Scientist: The target is lysozyme from Bacteroidales: MERCAVFRRFGKDSVLLAVLSYNVGVYRLLGGGRLKKSRLVRKLEAGDRDIYREYVSFRMYRGKVLKGLEVRRKVEFALLFVP

The starting minibinder is: EDIEEEIVEEVAKELKKYSDNKELKKGIKKMTKNFKKENKMIRKEYEEEGDEATEEEENELEKMLEKTNKFLKKILKILKKKKGEDEDEDEDED

This is the structural model for those sequences.
Amino acid sequence: MERCAVFRRFGKDSVLLAVLSYNVGVYRLLGGGRLKKSRLVRKLEAGDRDIYREYVSFRMYRGKVLKGLEVRRKVEFALLFVP
Amino acid sequence: EDIEEEIVEEVAKELKKYSDNKELKKGIKKMTKNFKKENKMIRKEYEEEGDEATEEEENELEKMLEKTNKFLKKILKILKKKKGEDEDEDEDED
Repeated sequence: MERCAVFRRFGKDSVLLAVLSYNVGVYRLLGGGRLKKSRLVRKLEAGDRDIYREYVSFRMYRGKVLKGLEVRRKVEFALLFVP
Repeated sequence: EDIEEEIVEEVAKELKKYSDNKELKKGIKKMTKNFKKENKMIRKEYEEEGDEATEEEENELEKMLEKTNKFLKKILKILKKKKGEDEDEDEDED
């Protein structure tokens, strides 16, 4: 039921979310189990197109901020985000 | 795992709707070309920042980063099917 619609309802944002989901997992983005829905997804569902800061914030691995991940988020956003 | 397959197919469909196919293919190609170099740099950054970083954690990080590369290559392959069908030689596909 929920699997068929995972990123379909996000339309033009589906690519960006799909790419990010490989780094943070679907549950952290969409909510599930004990995880709350991410601020990024909440803003997208509300029609808010100003999501750069939220997208780039996914730059940590095991509690450590990695600049390389931040750079990758920026490149992903520049290439894959559809305004 | 079912989510991953659904994501790939739905994402490719949405990409074709909203993006200039040529510009999108070009951008994804460029991104995947740089992935291995970038993955190594990110792994090294984690190793240098964490004295306690284990080889297992570094391997896990690199695997995570490689999943994105595989996904983007699948998207690129789907994008090629409608245009530039003569470019199949760019893929290791029999």

All structures and binding outcomes here are computed predictions, not measurements.

What happens with the binder changes Y46W in helix 2 and E60R in helix 3?

Colleague: This mutant scores below its parent, the starting design. W46 keeps the tyrosine's contacts and adds target R62. However, E60 hydrogen-bonded to target Y61 and formed a salt bridge with R62, whereas R60 loses both and probably repels that arginine.

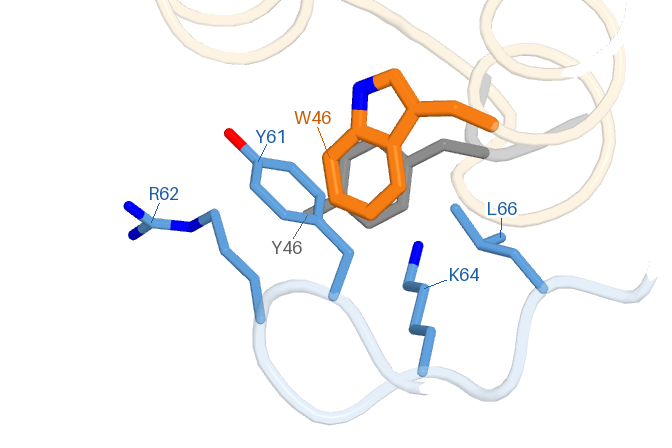
Y46W beside target Y61, R62, K64 and L66, with the old side chain gray, the new one orange and target residues blue. Throughout, dashed lines are the polar contacts of just the one model drawn; the text goes by what most predictions agree on, which may be fewer bonds.

Scientist: What about I7F in helix 1, with L24M and G27N in helix 2?

Colleague: Together they are expected to enhance affinity, and this becomes the parent. Where isoleucine only grazed the target, the larger ring lies against its R3, C4, F7, A18 and Y22. N27 adds a hydrogen bond to target L79's backbone, while M24 stays peripheral. Either new interaction could contribute.

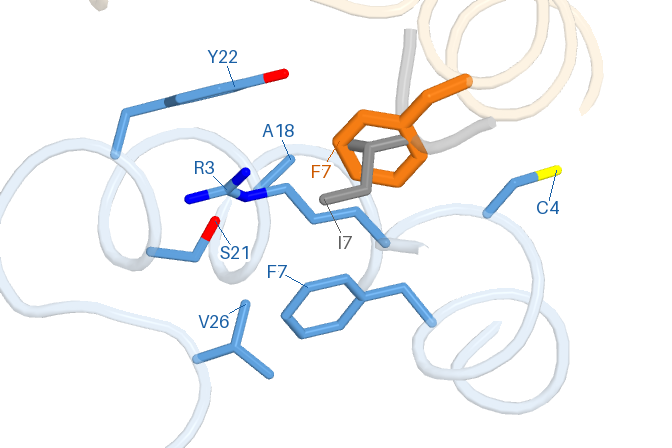
I7F among target R3, C4, F7, A18 and Y22.

Scientist: And N27L, M41D, E52D and M64T?

Colleague: That scores far below the parent. Leucine cannot make N27's side-chain hydrogen bond, and the shorter T64 in helix 3 loses target N23 and Y61. These losses seem likelier causes than binder positions 41 and 52, which lack lasting contacts before or after.

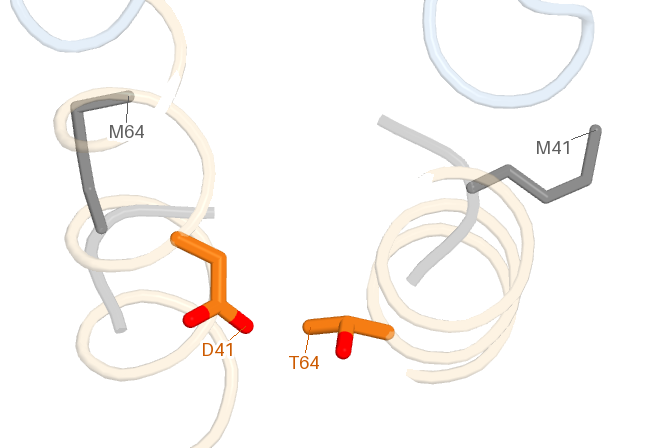
M64T and M41D, with the parent overlaid on the new pose.

Scientist: How do F7V, Y18L, I42D and F71L fare?

Colleague: They are expected to reduce affinity sharply, and the binder cannot be placed reliably. Three aromatic side chains disappear, two from against target A18 and Y22. I42D also puts a charge where helix 2 rested on target G68 and L69.

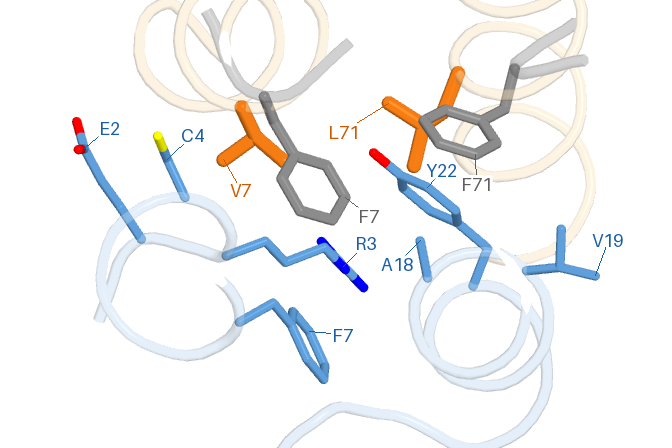
F7V and F71L on the parent's pose, near target F7, A18, V19 and Y22.

Scientist: What do E4P, in the opening loop, and E49H, in helix 2, do?

Colleague: The mutant scores far below the parent. P4 reaches target Y22, but H49 loses glancing contacts and the binder shifts. Its F35 leaves target R72, and its E57 and E60 lose hydrogen bonds to target Y61, which may outweigh the gain.

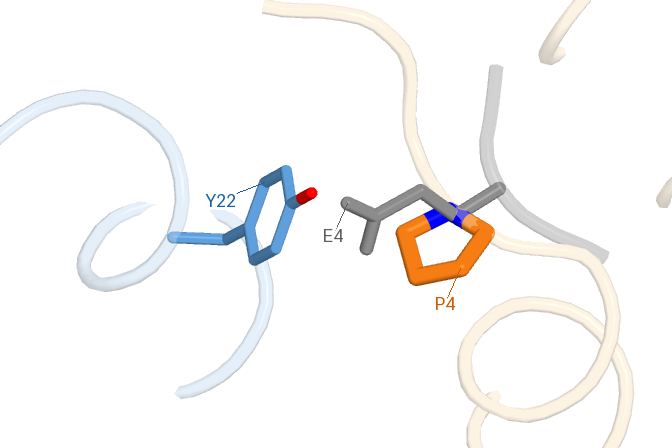
E4P beside target Y22, with the parent overlaid on the new pose.

Scientist: Suppose F7I is paired with I42D?

Colleague: A large reduction in affinity is expected, with no dependable structure. Losing the helix 1 ring and putting aspartate against nonpolar target L69 could both hurt.

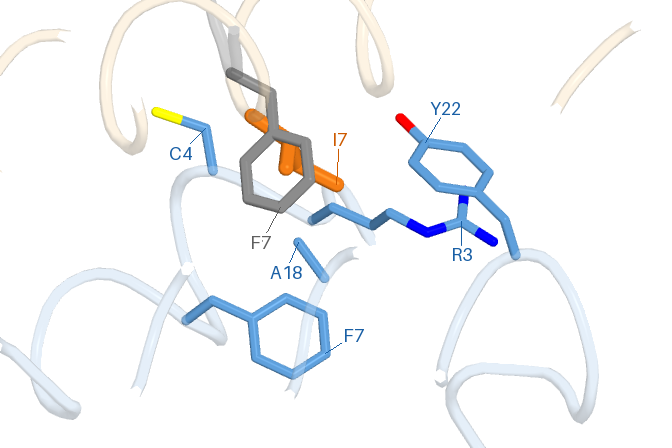
F7I on the parent's pose, near target R3, C4, F7, A18 and Y22.

Scientist: And E14I with I42D?

Colleague: This scores far below the parent, and its placement is uncertain. E14 in helix 1 touched target G11, but I42D is the common thread: every mutant carrying it fares similarly. Burying a charge against target G68 and L69 is probably costly, though that change never appears alone.

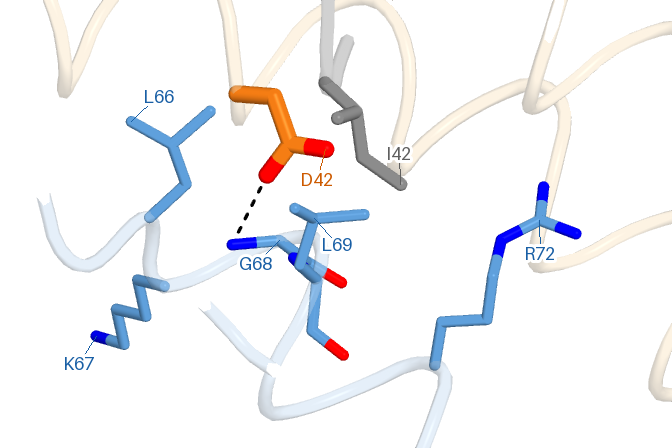
I42D near target G68, L69 and R72.

Scientist: What comes of E10D, E45K and E49V?

Colleague: They are expected to reduce affinity greatly, leaving no trustworthy arrangement. Binder E10 and E49 only skimmed the target, but E45 in helix 2 hydrogen-bonded to the backbone of target K67 and G68. Lysine's side chain cannot accept such bonds, making E45K the main suspect.

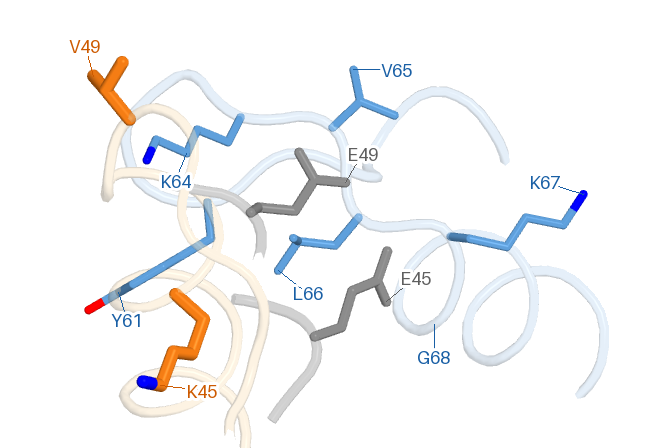
E45K and E49V on the parent's pose, near target K64 through G68.

Scientist: How about Y18H, I28W and T68R, one in each helix?

Colleague: That combination scores far below the parent. Y18 touched target G11 and K12, I28 brushed target L80, and T68 hydrogen-bonded to target N23. Bulkier W28 and R68 might crowd the interface, but without a credible structure the cause stays open.

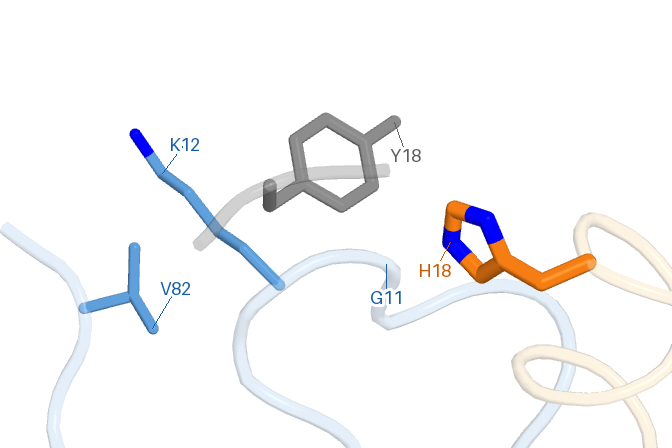
Y18H on the parent's pose, near target G11, K12 and V82.

Scientist: And E4A, L15Y, I28E and F35M?

Colleague: Expected affinity is greatly reduced. In helix 1, Y15 trades target V15 for L79, L80 and V82, while binder F7 loses target F7, A18 and Y22. M35 gives up target R72, and A4 and E28 make little contact. The new packing apparently cannot replace the old.

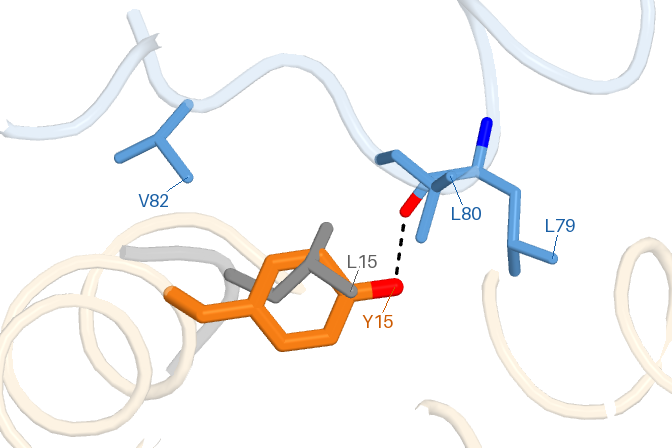
L15Y near target L79, L80 and V82, with the parent overlaid on the new pose.

Scientist: Where do F7I, E45S and M64A land?

Colleague: They score below the parent. The binder sits differently, with I7 touching target V19 and Y22 and A64 out of contact. S45 bonds to the backbone of target R62 instead of K67 and G68. Smaller side chains may be unable to hold the earlier arrangement.

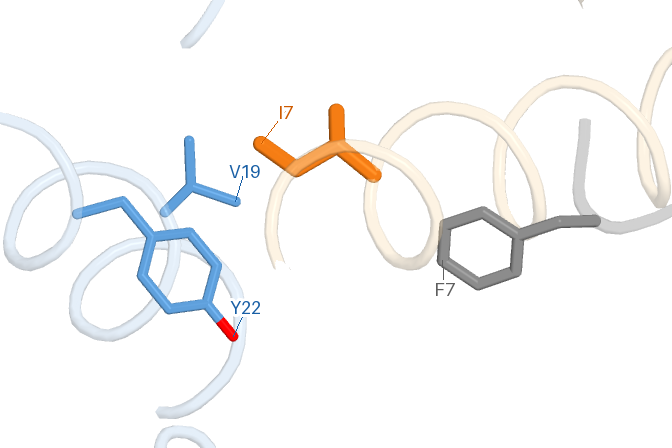
F7I near target V19 and Y22, with the parent overlaid on the new pose.

Scientist: What about Y18E in helix 1 and E38Q in helix 2?

Colleague: The pair scores above the parent and is carried forward. E18 loses target G11 but stays against K12, whose positive charge may suit it. Q38 swaps a salt bridge with target R72 for a hydrogen bond and packing. Binder F35 also gains target V75 and E76, and binder I42 gains R72, suggesting a closer fit of helix 2.

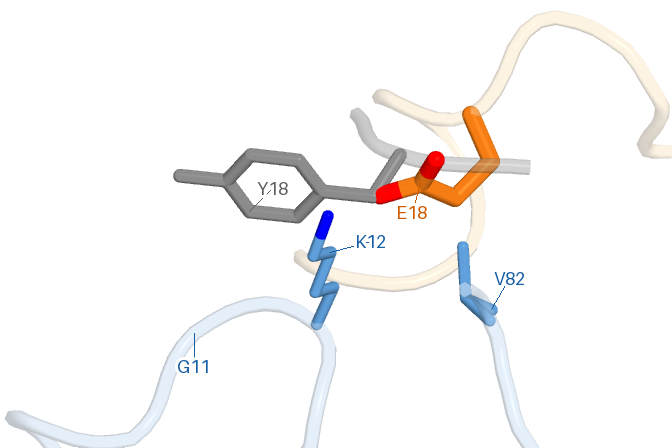
Y18E near target G11, K12 and V82.

Scientist: What follows from L15N, I42V, E45R and F71V?

Colleague: They score far below the new parent, with no reliable placement. The changes remove nonpolar bulk facing target V15, L69 and V19, along with the glutamate that bonded to the target backbone. Any of these could matter.

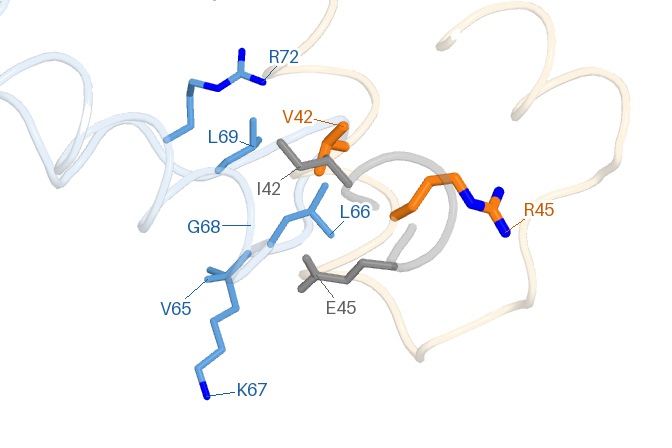
I42V and E45R on the parent's pose, near target K67, G68, L69 and R72.

Scientist: And F7Y, with E57L, K67T and F71L in helix 3?

Colleague: These are expected to reduce affinity substantially. The binder shifts, with Y7 keeping only target C4 and L71 only target Y22, which T67 also still touches. L57 loses the salt bridge to target R62. The damage seems spread across the interface.

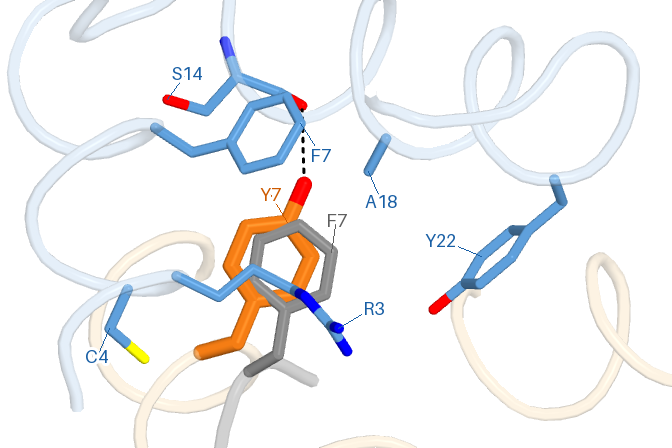
F7Y near target R3, C4, F7, A18 and Y22.

Scientist: How do V11L, E14I, E23R and F71L compare?

Colleague: This mutant scores above the parent and replaces it. In helix 1, the longer L11 reaches target S14 and A18 as well as V15, plausibly filling spare room. I14 keeps target G11, R23 has no stable contact, and binder E1 gains a salt bridge to target R3. L71 retains target A18, V19 and Y22, so a ring seems unnecessary there.

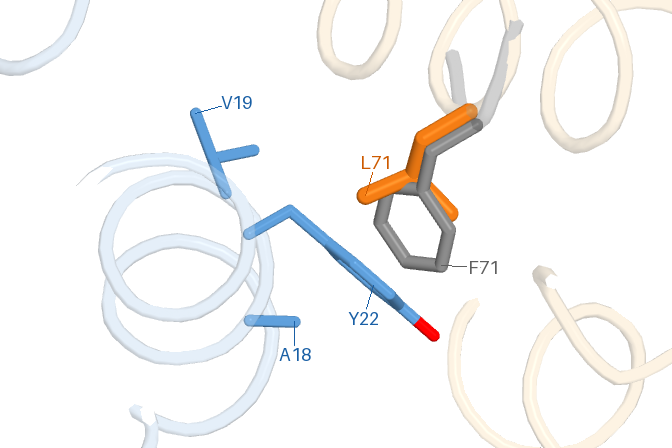
F71L against target A18, V19 and Y22.

Scientist: What about L11E, with S19M in the loop after helix 1?

Colleague: A steep reduction in affinity is expected. E11 hydrogen-bonds to target S14 but loses A18, while M19 gains packing against target V82. Binder F7 loses target R3 and Y22, and binder E1's salt bridge breaks. A charge beside nonpolar target V15 may unsettle the helix's fit.

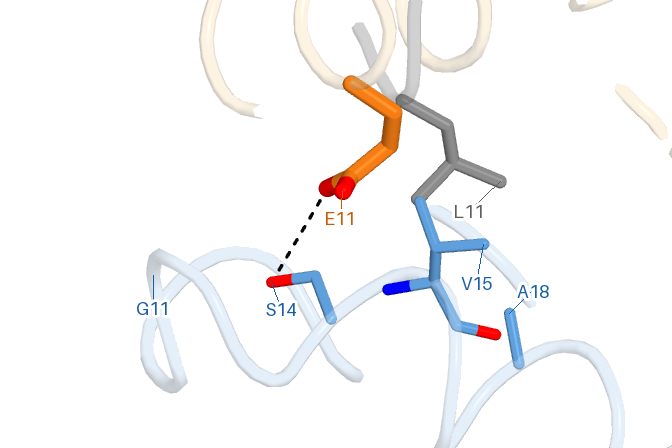
L11E near target G11, S14, V15 and A18.

Scientist: And N39Y, I42M, E45R and L71Y?

Colleague: They score far below the parent, and no convincing complex emerges. Binder N39 hydrogen-bonded to target R72, and E45 to the target backbone. Replacing both while enlarging two packing residues may spoil the fit.

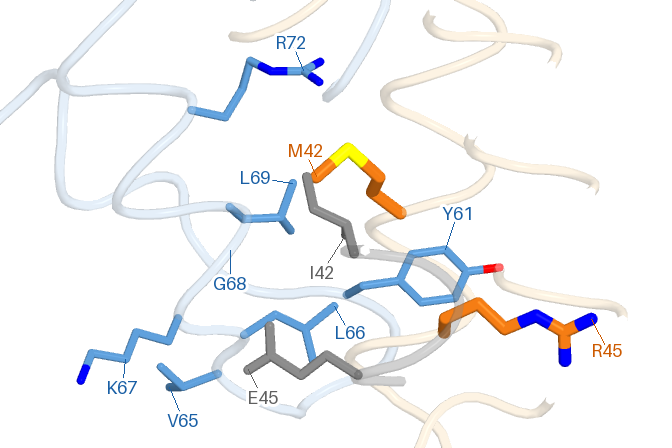
I42M and E45R on the parent's pose, near target K67, G68, L69 and R72.

Scientist: What do L11I, M31Q and I42M give?

Colleague: They are expected to reduce affinity. M42 preserves isoleucine's contacts, but I11, branched nearer the backbone, loses target S14 and A18. In helix 2, polar Q31 gains target V75 but loses E76 and L80. Poorer packing at those two positions is a plausible cause.

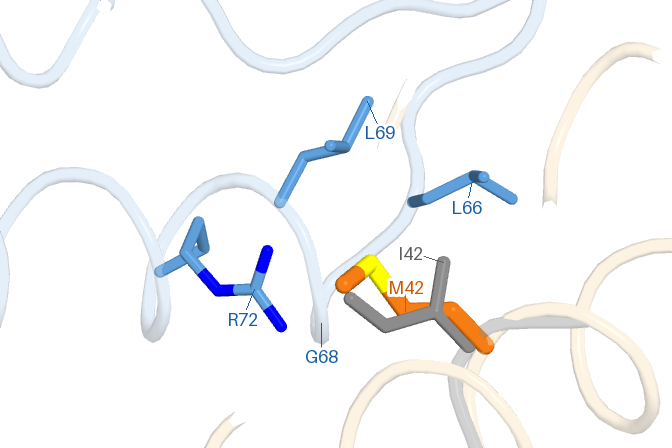
I42M near target L66, G68, L69 and R72.

Scientist: How about F35R, Y46W, E49L and L65W?

Colleague: This scores far below the parent. W46 and L49 lie against target K64, and W65 against target R72. But R35 replaces a ring resting on target R72, V75 and E76 with a positive charge near R72, which probably outweighs the added packing.

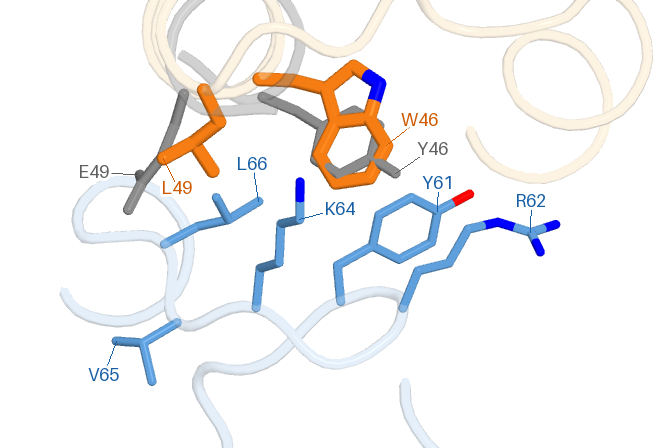
Y46W and E49L near target Y61, K64 and L66.

Scientist: Which design is best overall?

Colleague: The one carrying I7F, V11L, E14I, Y18E, E23R, L24M, G27N, E38Q and F71L. It scores far above the start and has a confidently predicted interface: EDIEEEFVEELAKILKKESDNKRMKKNIKKMTKNFKKQNKMIRKEYEEEGDEATEEEENELEKMLEKTNKLLKKILKILKKKKGEDEDEDEDED

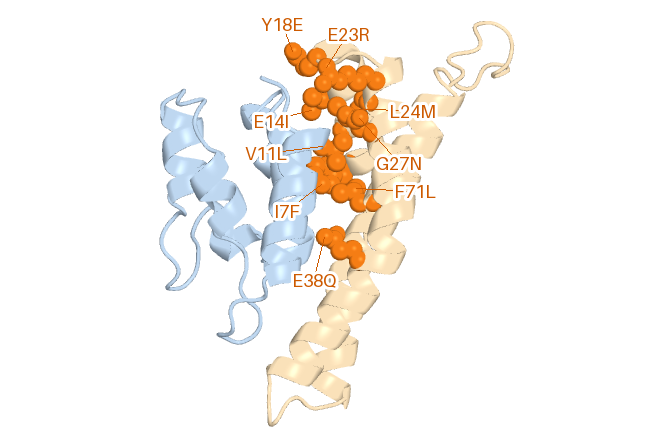
The final complex, with the target pale blue, the binder pale orange and side chains that differ from the start as orange spheres.

Scientist: So what does this target want from a binder?

Colleague: The changes came in groups, so individual preferences are inferred. The predictions favor nonpolar packing over target V15, A18, V19 and Y22, from phenylalanine at binder position 7, leucine at 11 and 15, and leucine or phenylalanine at 71. In helix 2, they favor hydrophobic M31, F35 and I42 along the target helix from G68 to L80.

They also favor well-placed polar partners: binder N27 for the backbone of target L79, Q38 and N39 for target R72, and E45 for the backbone of target K67 and G68. In helix 3, acidic E57 and E60 pair with target R62, while M64 and T68 meet target N23.

They argue against acids at binder positions 11 and 42, positive charges at 35, 45 and 60, shrinking 7 or 64, and gaining peripheral contacts at the expense of established ones.